Q: The target is a DUF2249 domain-containing protein from Rhodanobacteraceae.

Target sequence: MQAKPFPPRRADDAVLPELDLRWLPSPEPMLRALAAADALLPGQAVQVLTPLMPAPLLDALESRGLRATAFALPTGGARVLIRCPDGDDAASA

Starting nanobody binder, numbered sequentially along the chain: QLQLVESGGGLVQAGGSMRLSCAASRNIIGMTVGWHRQAPGKQRELVAKIALDRTAYADSVKGRFTISRDNTKNTVYLQMNSLKVEDTAVYYCAAFDFRSTELYWGQGTQVTVSS

The two are predicted to dock like this:
């Protein structure tokens, strides 16, 4: 029995963490999505389900140096894949 | 239900040191715990985070702040050295569990650095 990394090391693993924020009242979806993003270590990723297509969230994630991709859901809202890039190479400065 | 309680904040002179504590009401080993701060007129920013044996820091605090945990006390610490006036802020502890998607915040503790 092998322990799996948590969160998964690769974003394409089938066991990506998923936050369903569609059931939460404003402002909780934004707050929880940002907290999840802040909790990502380099190389990790998380998915969030939001009640609407969240332009302000995408802007905030980008300003934090995270990569975010949003996909419209057939049932309404969006799936947002949030990726923390591999560690910052401070030696290249 | 998880409760987080920050303590250790207060007034400190520039160049001084201070240690903040974030005490959890239950086991937090599987969670990522972070310290955030919000200075007057500024947006909240992540300062440091810890998950298992990995840590990460904001550039503004690298070399001065150290995050650590004591699993026997369910407590995460932020050791702050060489404090500067610009470190003045309300410091918040947050815990996040990627498996359960649960998010918890403390109420915050004020840190004021005087020159």
């Amino acid at each position: 029995m092998q322990a799996k990394p948590f969160p998964p090391r690769r974003a394409d693993d089938a066991v990506l963490p998923e936050l369903d924020l569609r059931w939460l009242p404003s402002p909780e979806p934004m707050l929880r999505a940002l907290a999840a993003a802040d909790a990502l270590l380099p190389g990790q990723a998380v998915q969030v389900l939001t009640p609407l297509m969240p332009a302000p969230l995408l802007d905030a994630l980008e300003s934090r140096g995270l990569r975010a991709t949003a996909f419209a859901l057939p049932t309404g809202g969006a799936r947002v894949l949030i990726r923390c890039p591999d560690g910052d190479d401070a030696a290249s400065a | 239900q998880l409760q987080l309680v920050e303590s250790g904040g207060g007034l400190v002179q520039a160049g001084g040191s201070m240690r903040l504590s974030c005490a959890a009401s239950r086991n937090i080993i599987g969670m990522t715990v972070g310290w955030h701060r919000q200075a007057p007129g500024k947006q909240r920013e992540l300062v440091a985070k810890i998950a298992l044996d990995r840590t990460a820091y904001a550039d503004s605090v690298k070399g001065r702040f150290t995050i650590s945990r004591d699993n026997t006390k369910n407590t995460v610490y932020l050791q702050m050295n060489s404090l500067k006036v610009e470190d003045t802020a309300v410091y918040y502890c947050a815990a996040f569990d990627f498996r359960s998607t649960e998010l918890y915040w403390g109420q915050g503790t004020q840190v004021t650095v005087s020159s």

Every structure and binding outcome here comes from computed predictions of the interface, and none is measured.

What does the binder edit T32->F do in CDR1?

A: T32 rests against target A39. With phenylalanine there, the binder is predicted to bind much more weakly, and the complex cannot be modelled reliably. The ring is probably too large for a position that lies so close to the target.

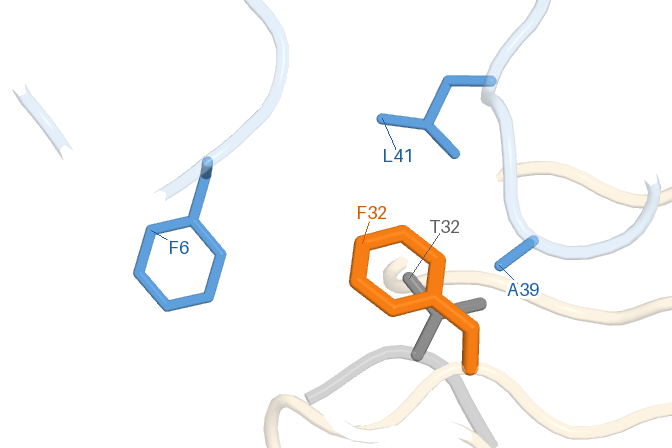
T32->F is shown near target F6, A39 and L41, with the old side chain gray, the new one orange and the target's residues blue. The close-ups each come from a single predicted structure, whose polar contacts are dashed; the text follows the consensus of the predictions, so the two can differ.

Q: What about K49->W in CDR2?

A: K49 hydrogen bonds to the backbone of target D38 and L40. The variant ranks far lower than the parent sequence and has no dependable placement. Lysine's amino group suits the backbone carbonyls exposed where a helix ends, and a rigid tryptophan probably cannot reproduce those bonds.

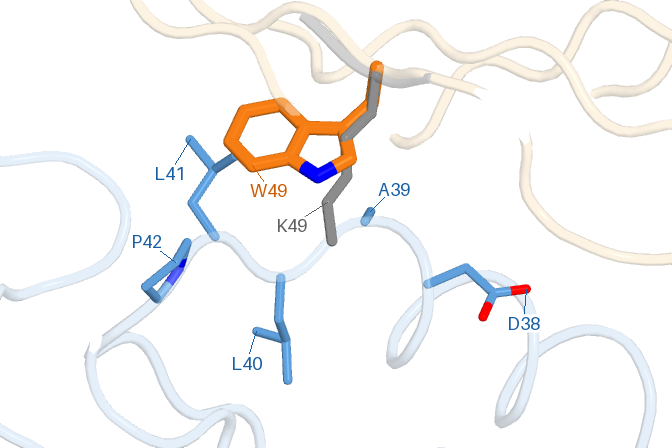
K49->W is laid onto the parent's pose beside target D38, L40 and L41.

Q: How does T101->R fare in CDR3?

A: T101 touches target L19. The predicted effect is strongly negative, and the binding geometry becomes uncertain. A long, charged side chain may fit poorly against this nonpolar leucine.

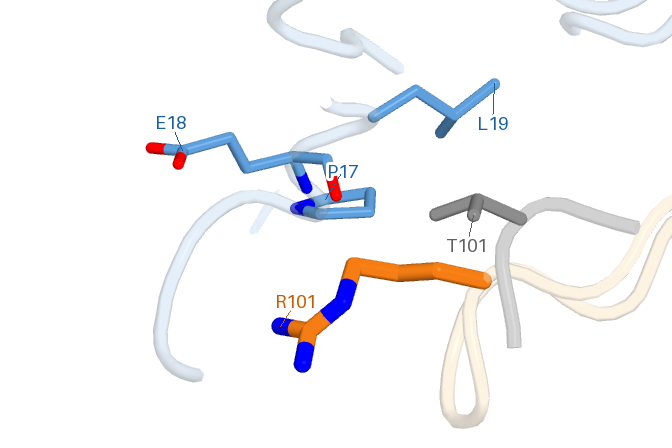
T101->R appears with target P17, E18 and L19.

Q: Back in CDR1, what happens with T32->S?

A: This again replaces the threonine lying against target A39. The design ranks lower, though the drop is smaller than with phenylalanine, and its pose is unclear. Serine keeps the hydroxyl but lacks the methyl group, which suggests that the methyl supplies useful packing in a tight space.

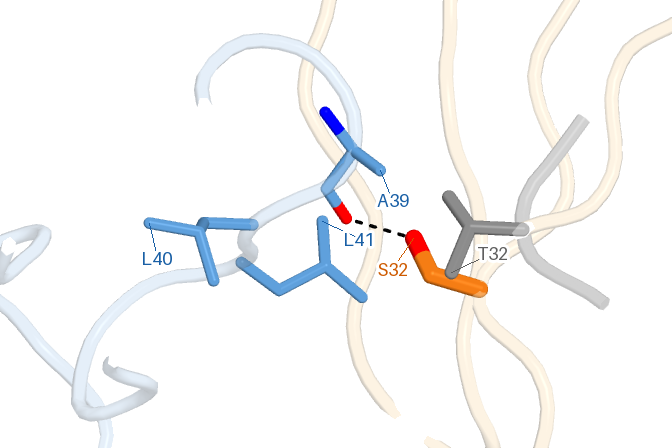
T32->S is drawn beside target A39, L40 and L41.

Q: And T101->A?

A: The parent sequence is still the starting one, with T101 against target L19. The alanine variant is predicted to bind much more tightly and becomes the parent sequence. A101 keeps the L19 contact, and its backbone hydrogen bonds to target R32. The binder also shifts: its T32 gains a hydrogen bond to the backbone of target A39, while its framework L46 loses contact with target D38. A smaller, nonpolar side chain probably lets CDR3 settle where its backbone can engage the target.

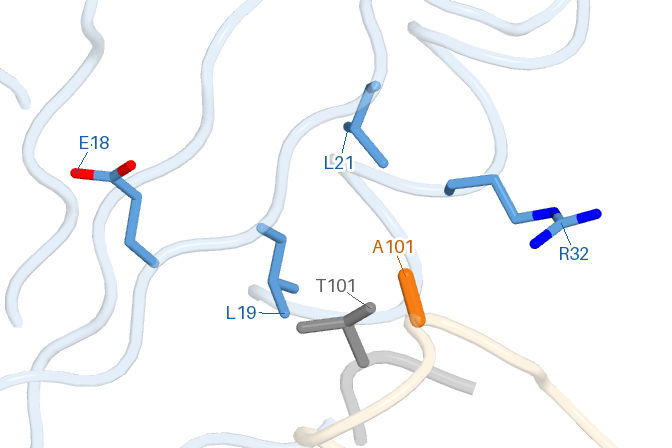
T101->A is shown among target L19, L21 and R32.

Q: The next step spans CDR1 and CDR2. What comes of G30->S/A51->R/R54->L?

A: In the binder, G30 has no consistent partner, while A51 and R54 both touch target L41, and R54 also hydrogen bonds to the backbone of target P42. The combination ranks higher, so all three edits enter the parent sequence. The pose moves again, with S30 meeting target F6, R51 lying against target P7 and L41, and L54 against target L41 and Q44. Reaching the target's N-terminal stretch may help, but this step cannot assign credit to any one edit.

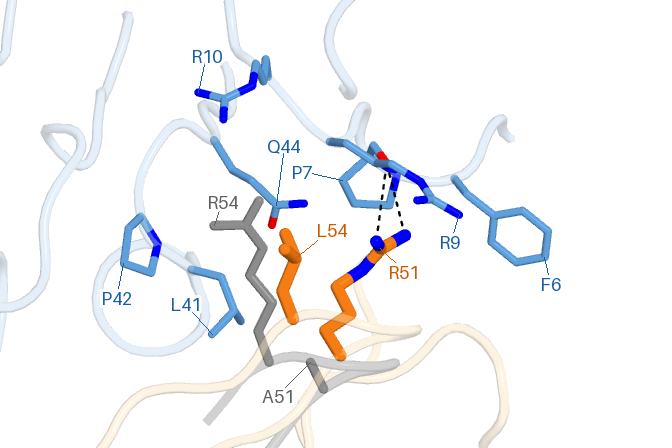
A51->R/R54->L is shown with target F6, P7, L41, P42 and Q44.

Q: What does D53->F/L54->G/F96->P do?

A: In CDR2, D53 forms a salt bridge with target R9, and L54 touches target L41 and Q44. In CDR3, F96 covers target L19, A35, A36 and A39. The variant ranks far lower, with no trustworthy model of the complex. Losing the ring from that nonpolar patch is a plausible cause, though glycine and proline could also disturb the loops.

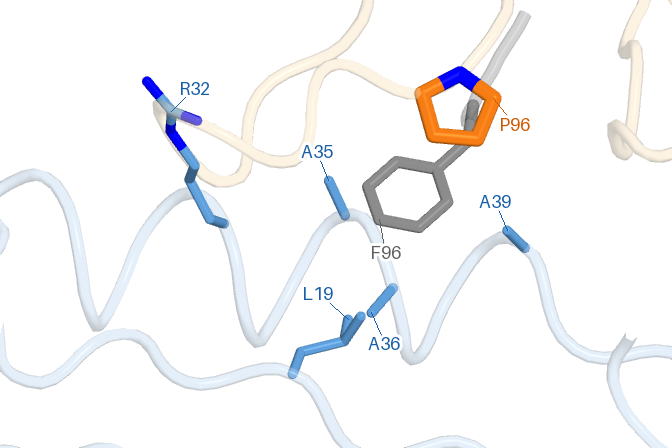
F96->P is overlaid on the parent's pose near target L19, A35, A36 and A39.

Q: How about T32->W/L54->I/A101->W?

A: T32 touches target A39 and bonds to its backbone, L54 meets target L41 and Q44, and A101 sits against target L19 and R32. Predicted binding is much weaker, and no clear arrangement emerges. Tryptophan could crowd either of the small positions, in line with the earlier bulky replacements there, but the effects cannot be separated.

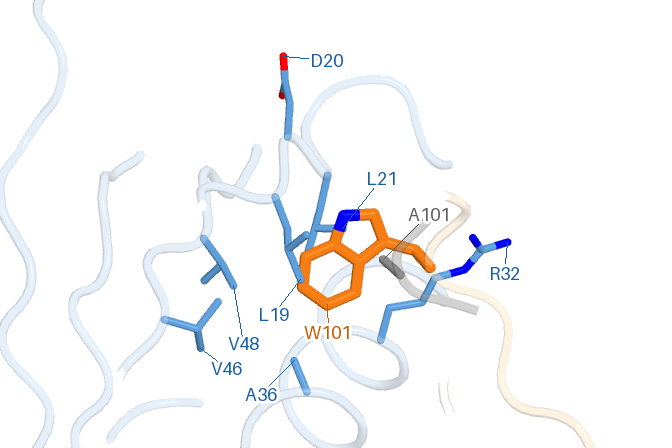
A101->W is placed on the parent's pose among target L19, L21, R32 and A36.

Q: What is the result of T32->E/I50->G/R51->W?

A: Besides T32's hold on target A39, this involves binder I50, which grazes target L41, and R51, which lies against target P7 and L41. The predicted effect is strongly negative, leaving the binder's position unresolved. Glutamate may put charge into a cramped site, glycine may loosen CDR2, and tryptophan may clash. Any of these could contribute.

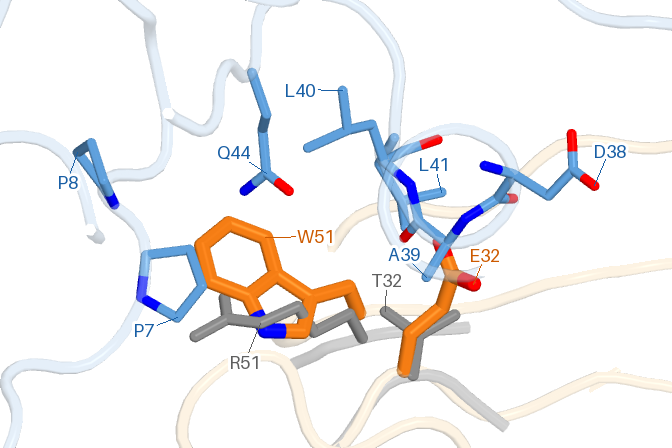
T32->E/R51->W is laid onto the parent's pose with target P7, A39, L41 and Q44.

Q: Does Y57->F in CDR2 change anything?

A: Y57 makes no lasting contact with the target. The variant ranks about the same, and the parent sequence keeps tyrosine. F57 only brushes target D89, so the lost hydroxyl seems to matter little to the interface.

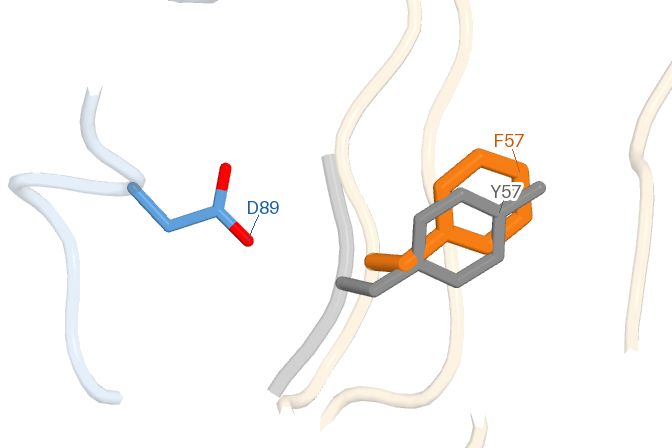
Y57->F is drawn with target D89.

Q: What happens with A101->D?

A: A101 nestles against target L19 and R32. The aspartate variant is predicted to bind much more weakly and cannot be placed with confidence. A salt bridge to target R32 might seem attractive, but the likelier consequence is a charge forced against L19. The poorer results with threonine and arginine also fit a site that prefers something small and nonpolar.

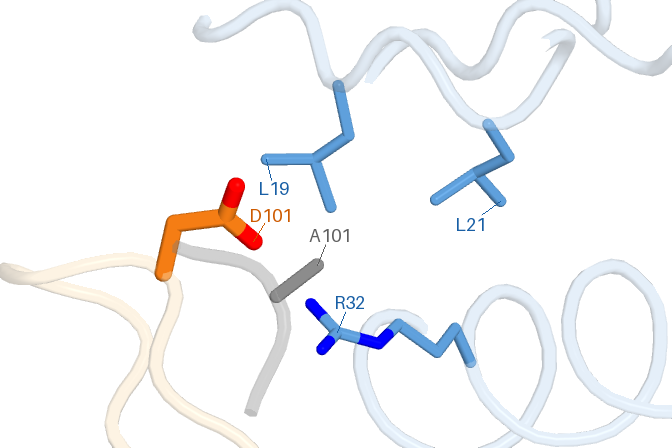
A101->D appears beside target L19, L21 and R32.

Q: And D53->E?

A: D53 pairs with the positive charge of target R9. The predicted effect is neutral, and the edit is not carried forward. E53 has no persistent contact, so the salt bridge disappears without evident cost. It may contribute little, as is common for charge pairs exposed to water.

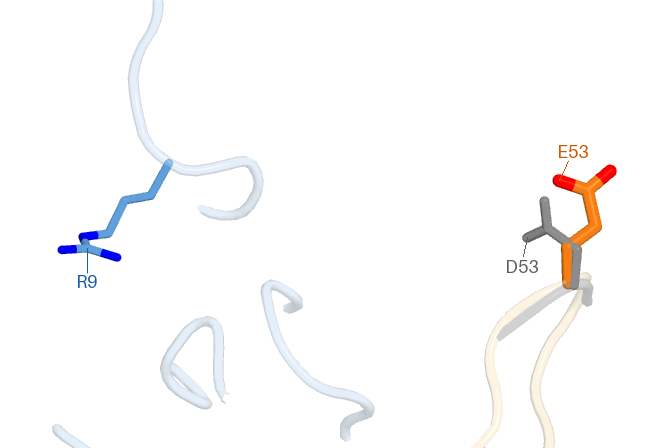
D53->E is shown with target R9.

Q: How does K49->F/R51->M/T55->I fare, all within CDR2?

A: K49 bonds to the backbone of target D38 and L40 and leans on target L41. R51 touches target P7 and L41, while T55 only skims that leucine. The design ranks far lower and lacks a reliable pose. Phenylalanine cannot donate lysine's hydrogen bonds, which could explain the drop, although the accompanying edits may share the blame.

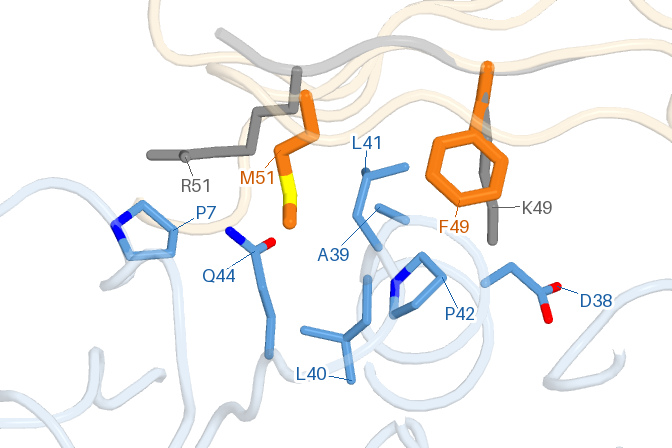
K49->F/R51->M is overlaid on the parent's pose near target P7, D38, L40 and L41.

Q: What does F96->V do?

A: F96 spreads across target L19 and the helix residues A35, A36 and A39. With valine, predicted binding is much weaker and the contacts can no longer be assigned. The target's small alanines leave room for a broad ring, and valine is probably too short to fill it despite being nonpolar.

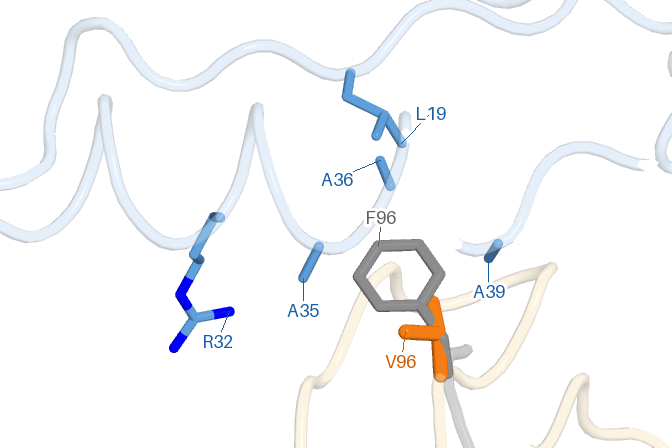
F96->V is drawn against target L19, A35, A36 and A39.

Q: Further along CDR3, what about R99->W?

A: R99 has no regular partner on the target. The predicted effect is negative, so the parent sequence stays as it is. W99 does gain a contact with target K4, and the contacts therefore do not explain the decline. Touching more of the target does not necessarily improve a design.

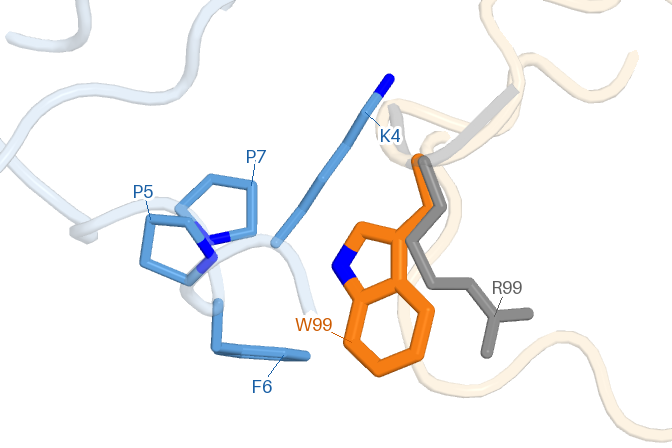
R99->W appears with target K4, P5, F6 and P7.

Q: What comes of R51->Y/L54->V/F96->L?

A: R51 and L54 both meet target L41, reaching target P7 and Q44 respectively, and F96 covers the target's L19 and helix alanines. This variant ranks far lower, with no well-defined binding mode. Leucine may be a poor substitute for the flat ring, as valine appears to be, but the CDR2 edits prevent a firm attribution.

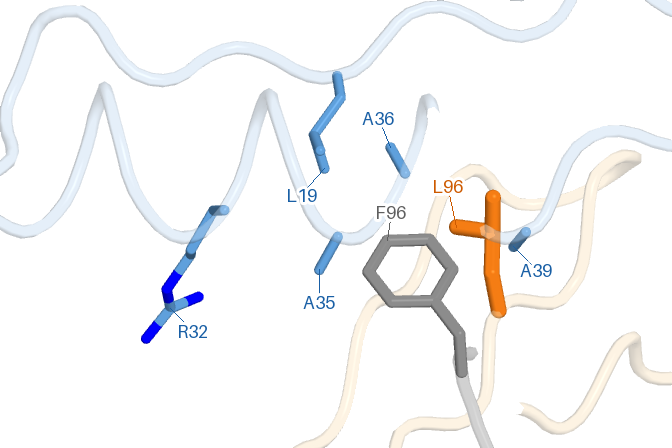
F96->L is shown beside target L19, A35, A36 and A39.

Q: How does K49->D turn out?

A: K49 donates hydrogen bonds to the backbone of target D38 and L40, with its stem against target L41. The variant is predicted to bind much more weakly, and its placement is uncertain. Aspartate is short and negative, so it probably cannot reach or complement those carbonyls. Like tryptophan and phenylalanine, it lacks lysine's flexible, positively charged tip.

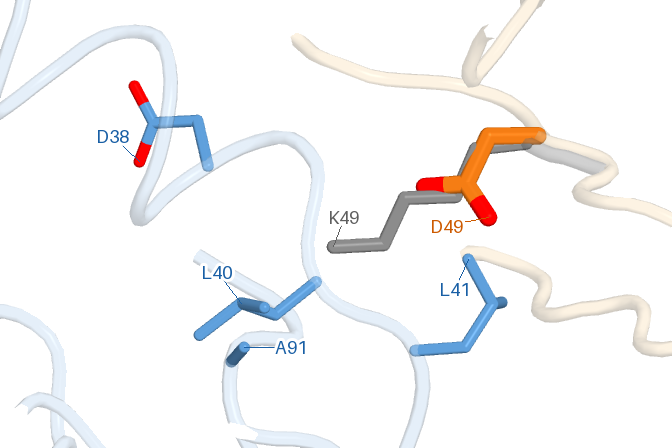
K49->D is placed on the parent's pose with target D38, L40 and L41.

Q: What about L54->N?

A: L54 rests on target L41 and Q44. Predicted binding is essentially unchanged, and leucine stays in the parent sequence. N54 keeps the L41 contact and hydrogen bonds to the backbone of target P42, while binder L103 loses touch with target A35. The gains and losses may roughly cancel.

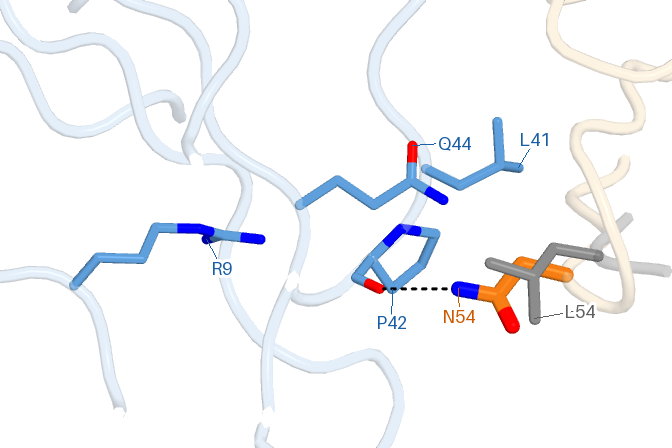
L54->N is drawn near target L41, P42 and Q44.

Q: And L54->R?

A: This replaces the same leucine, against target L41 and Q44, with the starting residue. The design ranks higher and becomes the parent sequence. R54 touches target L41 and bonds to the backbone of target P42. Binder R51 gains a backbone hydrogen bond to target Q44, and binder L103 loses its contact with target A35.

Asparagine also bonds to P42 without improving the rank, so that bond alone is unlikely to be the reason. Arginine's longer stem, its charge or the adjustment at R51 may make the difference. The result also suggests that the earlier gain from G30->S/A51->R/R54->L comes from one or both of its first two edits.

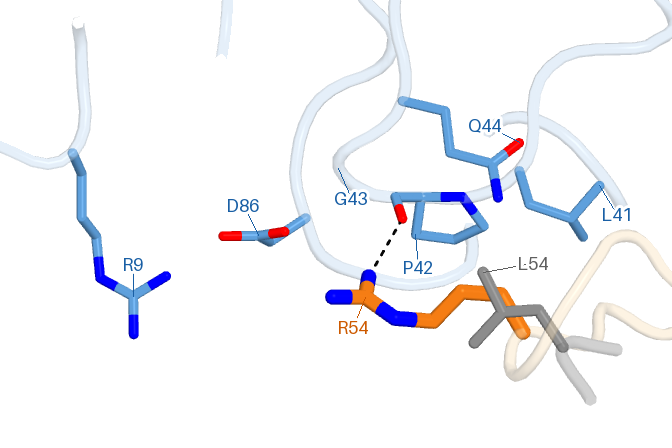
L54->R is shown among target L41, P42, G43 and Q44.

Q: Which design ranks highest overall?

A: The one carrying G30->S/A51->R/T101->A relative to the start. It is predicted to bind much more tightly than the starting nanobody, and its interface is modelled with confidence.

Final sequence: QLQLVESGGGLVQAGGSMRLSCAASRNIISMTVGWHRQAPGKQRELVAKIRLDRTAYADSVKGRFTISRDNTKNTVYLQMNSLKVEDTAVYYCAAFDFRSAELYWGQGTQVTVSS

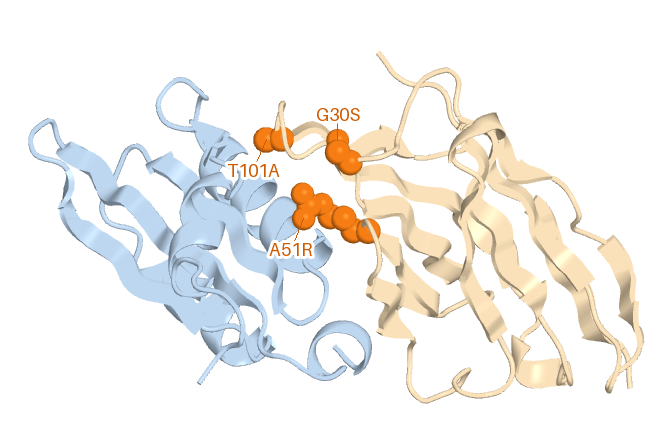
The whole final complex is shown with the target pale blue, the binder pale orange and the side chains that differ from the start as orange spheres.

Q: What does this target want from a binder?

A: The predictions favor nonpolar coverage of the target's helix and neighboring strands, together with hydrogen bonds to the backbone where that helix ends. In CDR3, binder F96 supplies a broad ring over target L19, A35, A36 and A39. Position 101 does best as alanine, the clearest single gain, with its backbone bonding to target R32. Binder F98 contacts target P17, A39, L40 and V46, and binder E102 forms a salt bridge with target R32, though no edit tests either.

At the helix end, the predictions favor a compact threonine at binder position 32, against target A39, and lysine at 49, bonding to the backbone of target D38 and L40. Arginines at binder positions 51 and 54 lie against target L41 and bond to target Q44 and P42 respectively, although only R54 is supported by a single edit. Binder positions 53 and 57 tolerate conservative changes.

The predictions argue against adding bulk at binder position 32 or trimming it to serine, putting bulk or charge at 101, replacing K49, shrinking F96 and placing tryptophan at 99.